# Design review: a minibinder against a DUF2867 domain-containing protein

The target was a DUF2867 domain-containing protein from Pseudomonadota.

Target sequence: MMKVIAAELPSHSALLKRVGALDFLDCYRVESVLEPRQAADIITDFPLWARSLIYVRNAITSPFGLSKNGPIAEDKVGFFPVESDSDSELIAGFNDKHLDFRVSVMSHQGHVYLATWVHPNNMAGTLYLNAILPFHIVIARNALMRVGSHCSRVRHEHLGKEKRS

Starting binder: EEEERKRRALLLALAAMAAAYYYMYKNGYLPGYEDDDEFYERVDKADPKFIGLLVAAMQLFFDVFNSYV

Computed backbone of the complex, before any changes:
């Protein structure tokens, strides 16, 4: 069985440029050779939880995600607008009145990392973050476990046929 | 009357969050002080429907909290 563990986000992550002194940052990793987009799709395959986060954010402050008929950017993973999508890292999320947040999915050295950054913009955002933190831990670890479990069969075949791109 | 309904909704949302916390406590889903392989294995294997209900509870709490506060 694959094991999800707490980890440090790799130092070249674009997410780290956002992290301030009072911000929340966590990171977990699991053994997987999936690309960031593939892993992000599996992670957000719980539309209920991802939808709830987007609704909360959109209801409060999503000016570029809330133009009349939905986000101007059509690229999303689950319900999160994709901010950047590269071969090694996908970052998605948005800003709202109480919390700015991003999730980062990285492929690095045979592992997939899931990091969450949150900047509370006020005390209500801080209170909300602290209130939901145990829920977040359960949800994030469970999602990343699905990435690792999905990949274990594919990893054997992929490792045997991997080519340099 | 609408303000009274919002206050009642906040109290209901707080009660729902407390119930979700209590359920997590009783079923061993609350994070502890130490790394506990049994806890993490239980979390990693958690029922997807339960995960969805946790997300729904967080959404209700946030929506109501921010509407009232």
């Amino acid at each position: 069985m694959m094991k999800v563990i707490a980890a440090e986000l790799p130092s070249h992550s674009a997410l780290l440029k956002r992290v301030g002194a009072l911000d929340f940052l966590d990171c977990y990793r699991v053994e997987s050779v999936l690309e960031p987009r593939q892993a992000a799709d599996i992670i957000t395959d719980f539309p209920l939880w991802a939808r709830s986060l987007i609704y909360v954010r959109n209801a409060i402050t999503s000016p570029f995600g809330l133009s009349k008929n939905g986000p101007i950017a059509e690229d999303k993973v689950g319900f999160f607008p994709v901010e950047s999508d590269s071969d090694s890292e996908l970052i998605a999320g948005f800003n709202d009145k109480h919390l700015d947040f991003r999730v980062s999915v990285m492929s690095h050295q045979g592992h997939v990392y899931l990091a969450t950054w949150v900047h509370p913009n006020n005390m209500a955002g801080t209170l909300y973050l602290n209130a939901i933190l145990p829920f977040h831990i359960v949800i994030a670890r469970n999602a990343l476990m699905r990435v690792g479990s999905h990949c274990s069969r594919v990893r054997h075949e992929h490792l045997g046929k991997e080519k340099r791109s | 009357e609408e303000e009274e309904r919002k206050r009642r909704a906040l109290l209901l949302a707080l009660a729902a969050m407390a119930a979700a916390y209590y359920y997590m406590y009783k079923n061993g889903y609350l994070p502890g002080y130490e790394d506990d392989d049994e806890f993490y294995e239980r979390v990693d294997k958690a029922d997807p429907k339960f995960i969805g209900l946790l997300v729904a509870a967080m959404q209700l709490f946030f929506d109501v909290f921010n509407s009232y506060v």

All structures and effects described here were predicted by computation, not measured, and real binding may differ.

## Binder helices 2 and 3

For the M24I/Q59N/F62Y candidate, predicted binding deteriorated. The binder's Y62 kept the contact F62 had made with target Y128 and added a hydrogen bond to target D96, while N59 only grazed target R57. Binder M24 had covered target P134 and F135, but the shorter I24 reached only F135. That loss, along with a vanished backbone hydrogen bond from binder V43 to target N142, may have outweighed the gain.

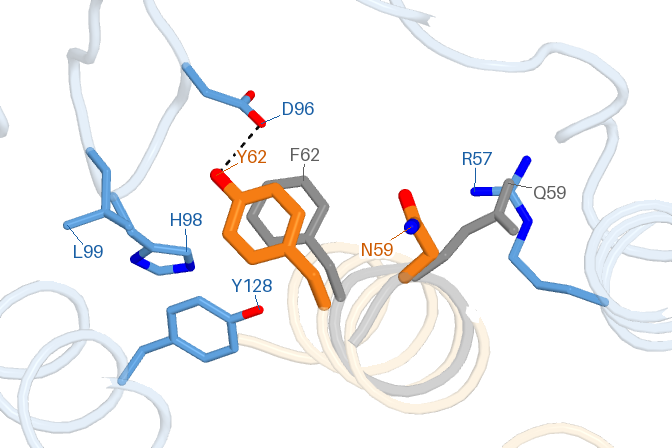
F62Y and Q59N near target R57, D96 and Y128, the old binder overlaid on the new pose, with old side chains gray, new ones orange and target residues blue. The close-ups each come from a single predicted structure, whose polar contacts are dashed; the text follows the consensus of the predictions, so the two can differ.

V43N/K45E made the binder less sticky in the model when combined with L53M, and no reliable complex emerged. Binder V43 had rested against target V138 and R141, a site where polar asparagine is plausibly a poor substitute. The other two positions had made little or no contact.

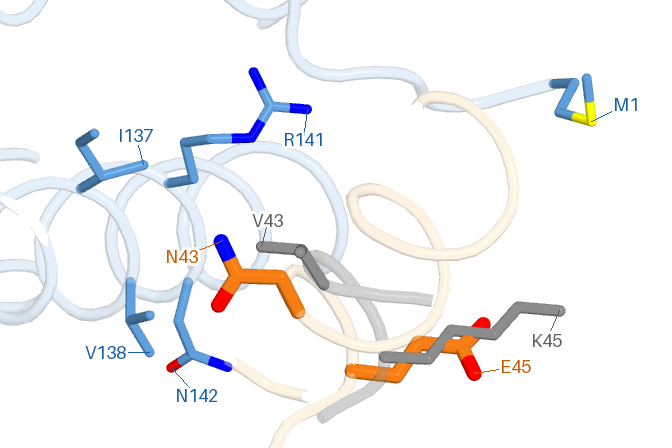
V43N and K45E beside target V138, R141 and N142.

The expected effect of A57T/F62P/F65L was unfavorable for binding, and the binder's placement became uncertain. Its F62 and F65 had lain against target Y128 and A124, respectively. Both rings were removed, and proline probably also disrupted helix 3.

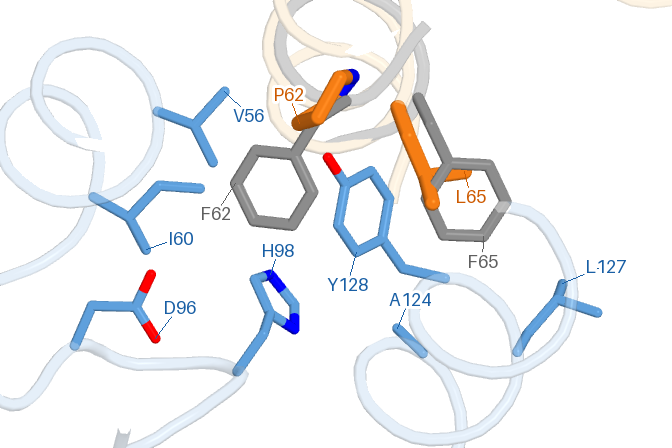
F62P and F65L overlaid on the earlier pose, near target A124 and Y128.

With Q59D/F61I/N66A, predicted binding persisted about unchanged, so the starting binder remained the best design so far. Binder D59 gained a salt bridge to target R57, and I61 met target Y128 as F61 had, but A66 gave up the hydrogen bond to target H98. Gain and loss may have cancelled.

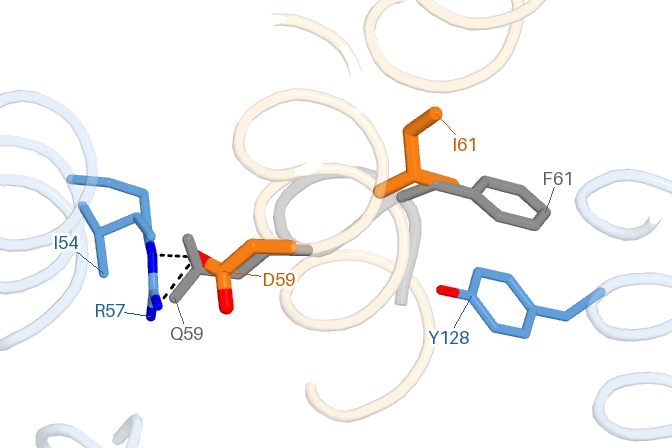
Q59D and F61I near target R57 and Y128, with the old binder overlaid on the new pose.

## The target's surface from Y128 to N142

Y21D/I51L left the binder far less sticky in the prediction, without a dependable pose. Binder Y21 had hydrogen-bonded to the backbone of target A131 and covered P134 and F135. A short, charged aspartate would suit that nonpolar patch badly, although the replacement of binder I51, beside target N142, may also have mattered.

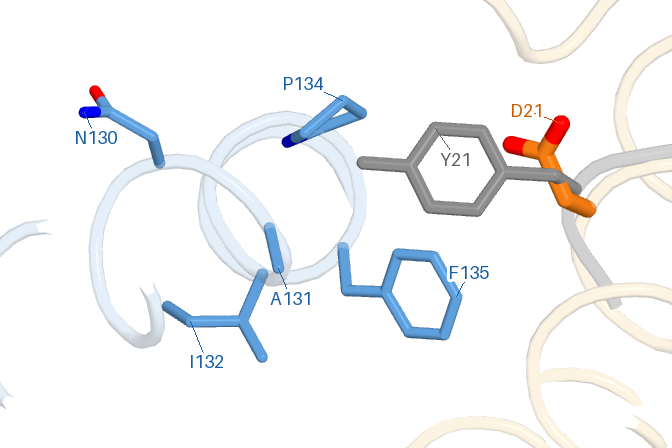
Y21D overlaid on the earlier pose, near target A131, P134 and F135.

Candidate M24K/F61Y/F62G was computed to be strongly unfavorable for binding, and the model could not place it with confidence. Lysine brought a charge to the position facing target P134 and F135. Both binder phenylalanines against target Y128 also changed, one to glycine, which offers no side chain and tends to weaken helices.

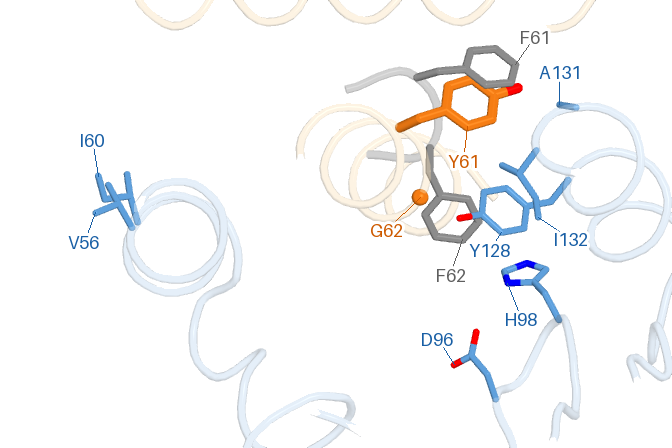
F61Y and F62G near target D96, Y128 and I132.

For F39Y/M58R/F62H, predicted binding improved, making this the best design so far. Binder H62 still lay against target Y128 and now hydrogen-bonded to both it and D96. R58 kept methionine's contacts with target I132 and F135, presumably through its aliphatic stem, and Y39 reached target I137, which F39 had not steadily done. No single replacement could be credited.

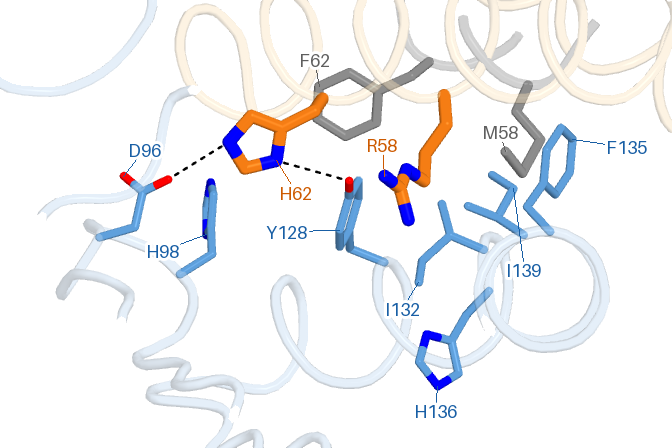
M58R and F62H among target D96, Y128, I132 and F135.

On this new background, I51L/L54Y/N66D was expected to make the binder much less sticky, and no trustworthy pose was found. Binder L54 had nestled against target F135 and V138, where tyrosine may be too bulky. Binder N66 now hydrogen-bonded to target D96, so an aspartate there would probably be repelled.

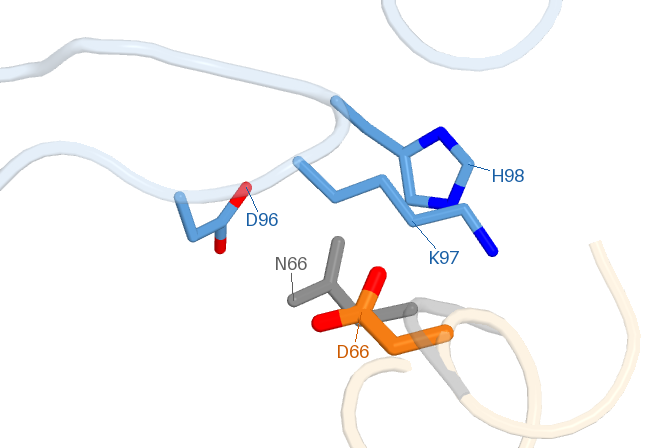
N66D beside target D96, K97 and H98.

The modelled effect of Y39A/I51V/R58M was unfavorable. Binder A39 lost tyrosine's contact with target I137, though V51 and M58 kept their predecessors' partners and both added target I139. Elsewhere, binder P31 and Y40 lost contacts, while backbone hydrogen bonds to target N142 returned. These mixed changes did not clearly explain the decline.

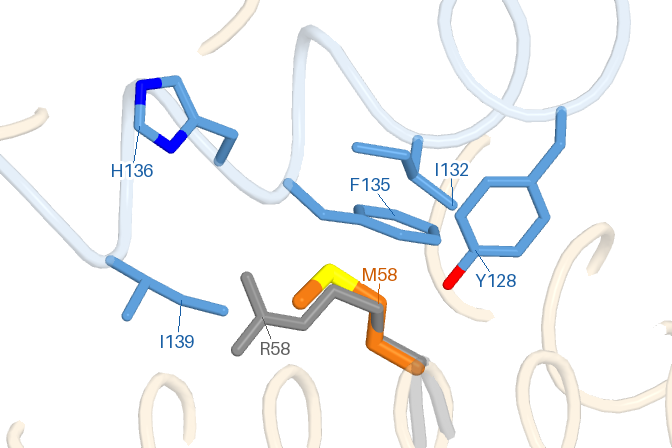
R58M near target I132, F135 and I139.

For M17I/M24W/A56D, predicted binding deteriorated sharply, leaving no credible complex. Both binder methionines had touched target F135, and branched isoleucine or bulky tryptophan may follow that surface less well. D56 also put a charge where alanine had met the target's nonpolar L53.

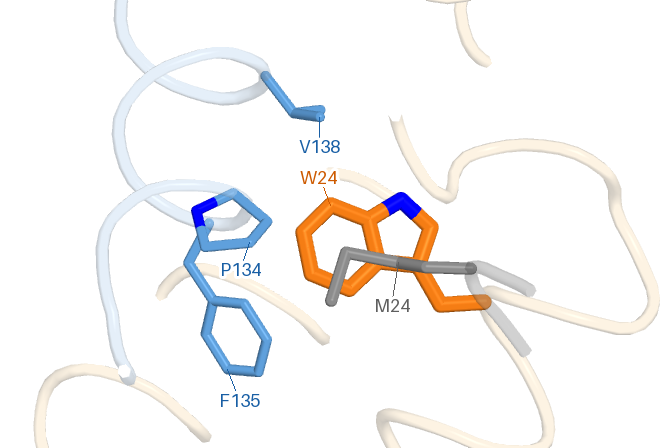
M24W beside target P134, F135 and V138.

## The binder's tail, helix 1 and acidic side chains

Y39H/N66D/V69P rendered the binder far less sticky in the model, with its position unresolved. It replaced the binder tyrosine against target I137 and the terminal valine, which had only brushed the target. It also put aspartate at binder position 66 again, consistent with repulsion from target D96 but not isolating it.

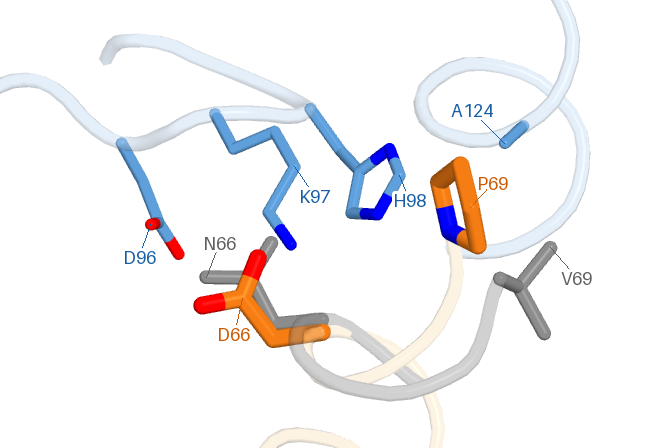
N66D and V69P near target D96, K97 and H98.

M17Y/A20Y/V64Y had a strongly unfavorable predicted effect and gave no reliable pose. Binder M17 and A20 both faced target F135, and two tyrosines on neighboring helical turns may have crowded it. Binder V64 had made only a glancing contact with target L66.

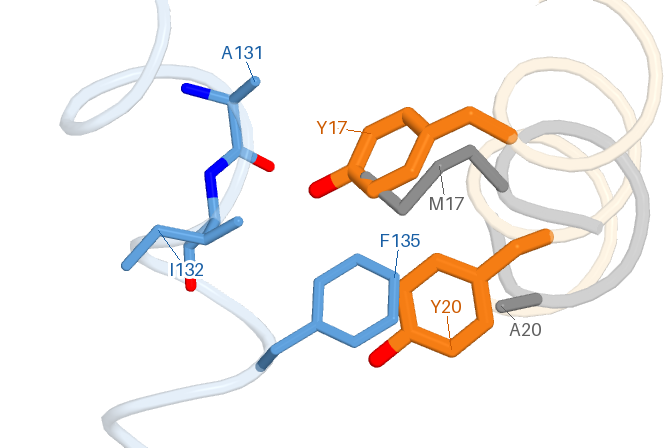
M17Y and A20Y overlaid on the earlier pose, near target A131, I132 and F135.

With A9Q/D44N/D63N, computed binding fell steeply, and the arrangement of the complex was uncertain. Binder D44 and D63 had formed salt bridges with target R141 and R57, respectively, which neutral asparagines cannot do. Glutamine also replaced the small binder A9 against target F64.

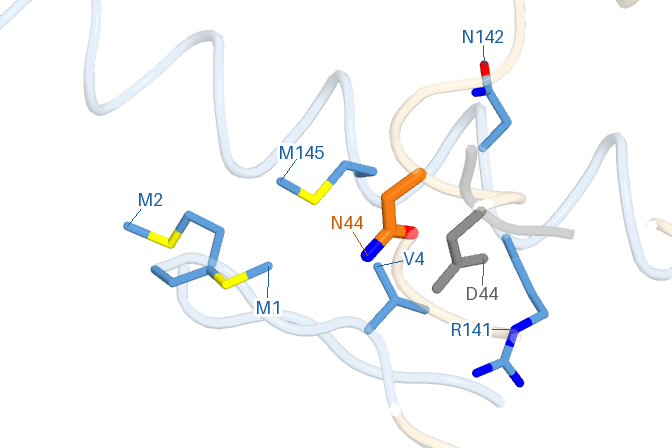
D44N near target R141, N142 and M145.

A20M/D36E/A57T made the binder stickier in the prediction and became the best design so far. Binder M20 kept alanine's contact with target F135, and T57 settled against the same ring, which A57 had only skimmed. Position 36 had no steady contact before or after. Moderately larger side chains probably filled space around F135, and the result suggested that A57T had not caused the earlier setback alongside F62P/F65L.

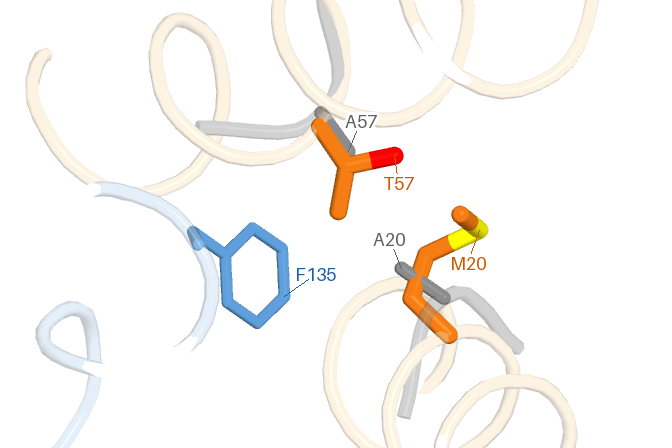
A20M and A57T beside target F135.

## The target's W49 and N142

The expected effect of K49E/V64A was favorable, and this candidate became the best design so far. Binder position 49 grazed target W49 both before and after, and position 64 had no steady contact. Binder V43 and D44 regained backbone hydrogen bonds to target N142 while other contacts faded, but the replaced side chains' own contacts did not explain the gain.

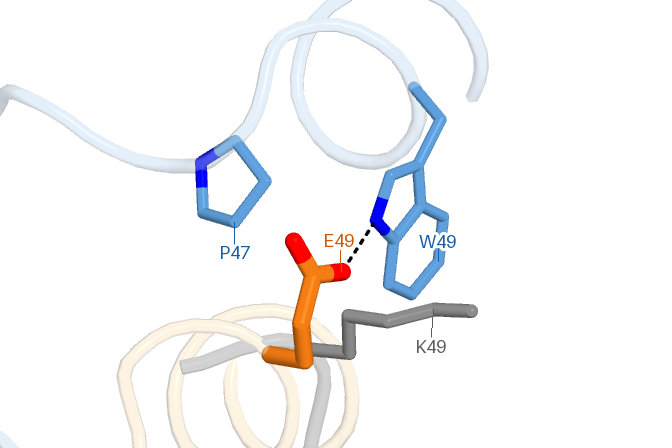
K49E near target P47 and W49.

For Y40E/E49D/A56V, predicted binding improved again, and all three replacements were carried forward. Binder D49 hydrogen-bonded to target W49, which glutamate had hardly reached. V56 turned alanine's now faint contact with target L53 into packing against A50 and L53, a nonpolar patch that plausibly suits valine. Binder E40 stayed against target R141, with a complementary charge but no modelled salt bridge.

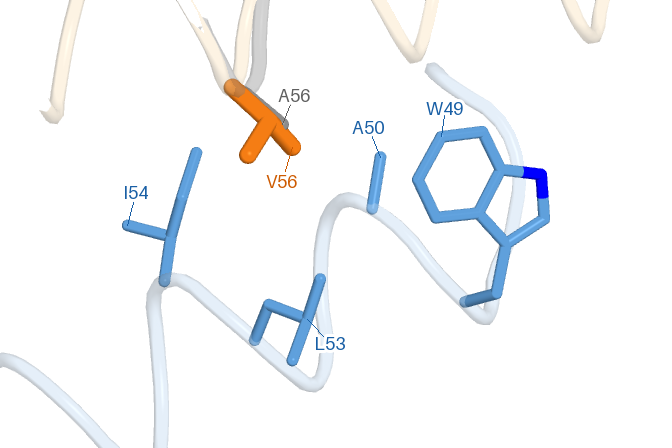
A56V near target W49, A50 and L53.

F50M/L53G/Q59E was predicted to make the binder much less sticky, and it could not be placed reliably. Binder L53 had by now come to rest against target W49, so glycine removed that contact and may have loosened helix 3. Binder F50 had only brushed target V138. Q59 had touched target R57, and its new charge was a less likely culprit, since aspartate had paired with R57 earlier.

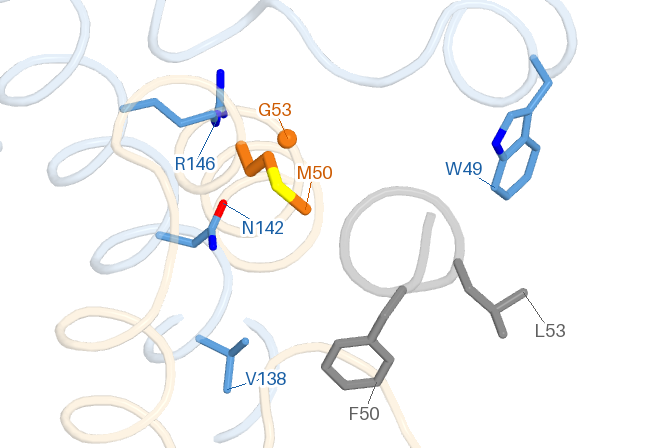
F50M and L53G overlaid on the earlier pose, near target W49 and V138.

K45E/A46V had an unfavorable computed effect on binding. Binder E45 lost lysine's slight contact with target N142, and V46 lost the backbone hydrogen bond that A46 had made to the same residue. A branched side chain may have shifted this loop, and contacts gained by binder M17 and P31 apparently did not compensate.

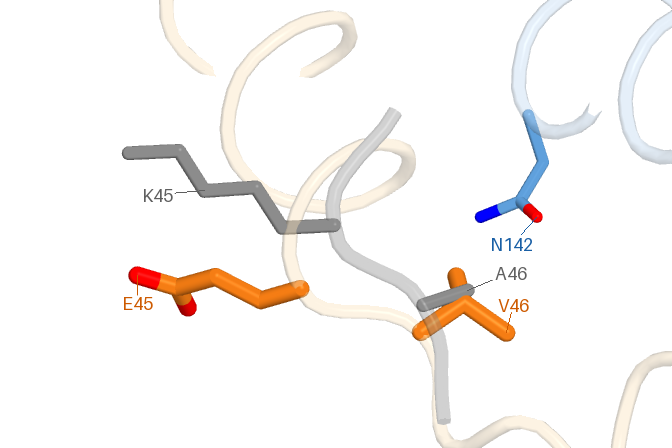
A46V and K45E beside target N142.

## What the target wants from a binder

The best design overall was the Y40E/E49D/A56V candidate, which was predicted to bind far better than the start, with a confidently modelled interface. Relative to the start, it carried A20M/D36E/F39Y/Y40E/K49D/A56V/A57T/M58R/F62H/V64A.

Final binder: EEEERKRRALLLALAAMAAMYYYMYKNGYLPGYEDEDEYEERVDKADPDFIGLLVVTRQLFHDAFNSYV

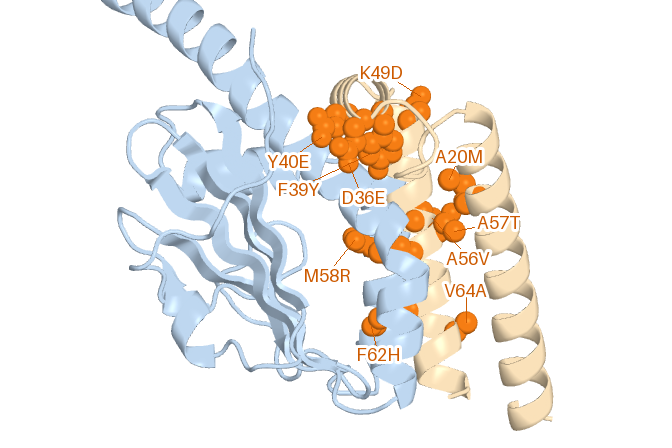
The final complex, with the target pale blue, the binder pale orange and side chains that differ from the start as orange spheres.

The predictions favored close, mostly nonpolar cover for the target's I132, P134, F135, V138 and I139. The binder supplied it through methionines at 17, 20 and 24, the aliphatic V43, L54 and V55, the small T57 and the stem of R58. Its Y21 added both a ring and a hydrogen bond to the backbone of target A131.

On one flank, the predictions favored binder F61, H62 and F65 around target Y128, with neutral hydrogen-bond donors at 62 and 66 facing target D96. On the other, they favored binder D49 and L53 at target W49, and V56 at target A50 and L53. Binder aspartates 44 and 63 paired with target R141 and R57, and the backbone at binder positions 43, 44 and 46 hydrogen-bonded to target N142.

Every candidate combined replacements, so the cautions remain inferences. The predictions disfavored new charges at binder positions 21, 24 and 56, added bulky rings around target F135, and aspartate facing target D96. They also argued against neutralizing the salt-bridging aspartates, enlarging binder A46, or putting glycine or proline within helix 3.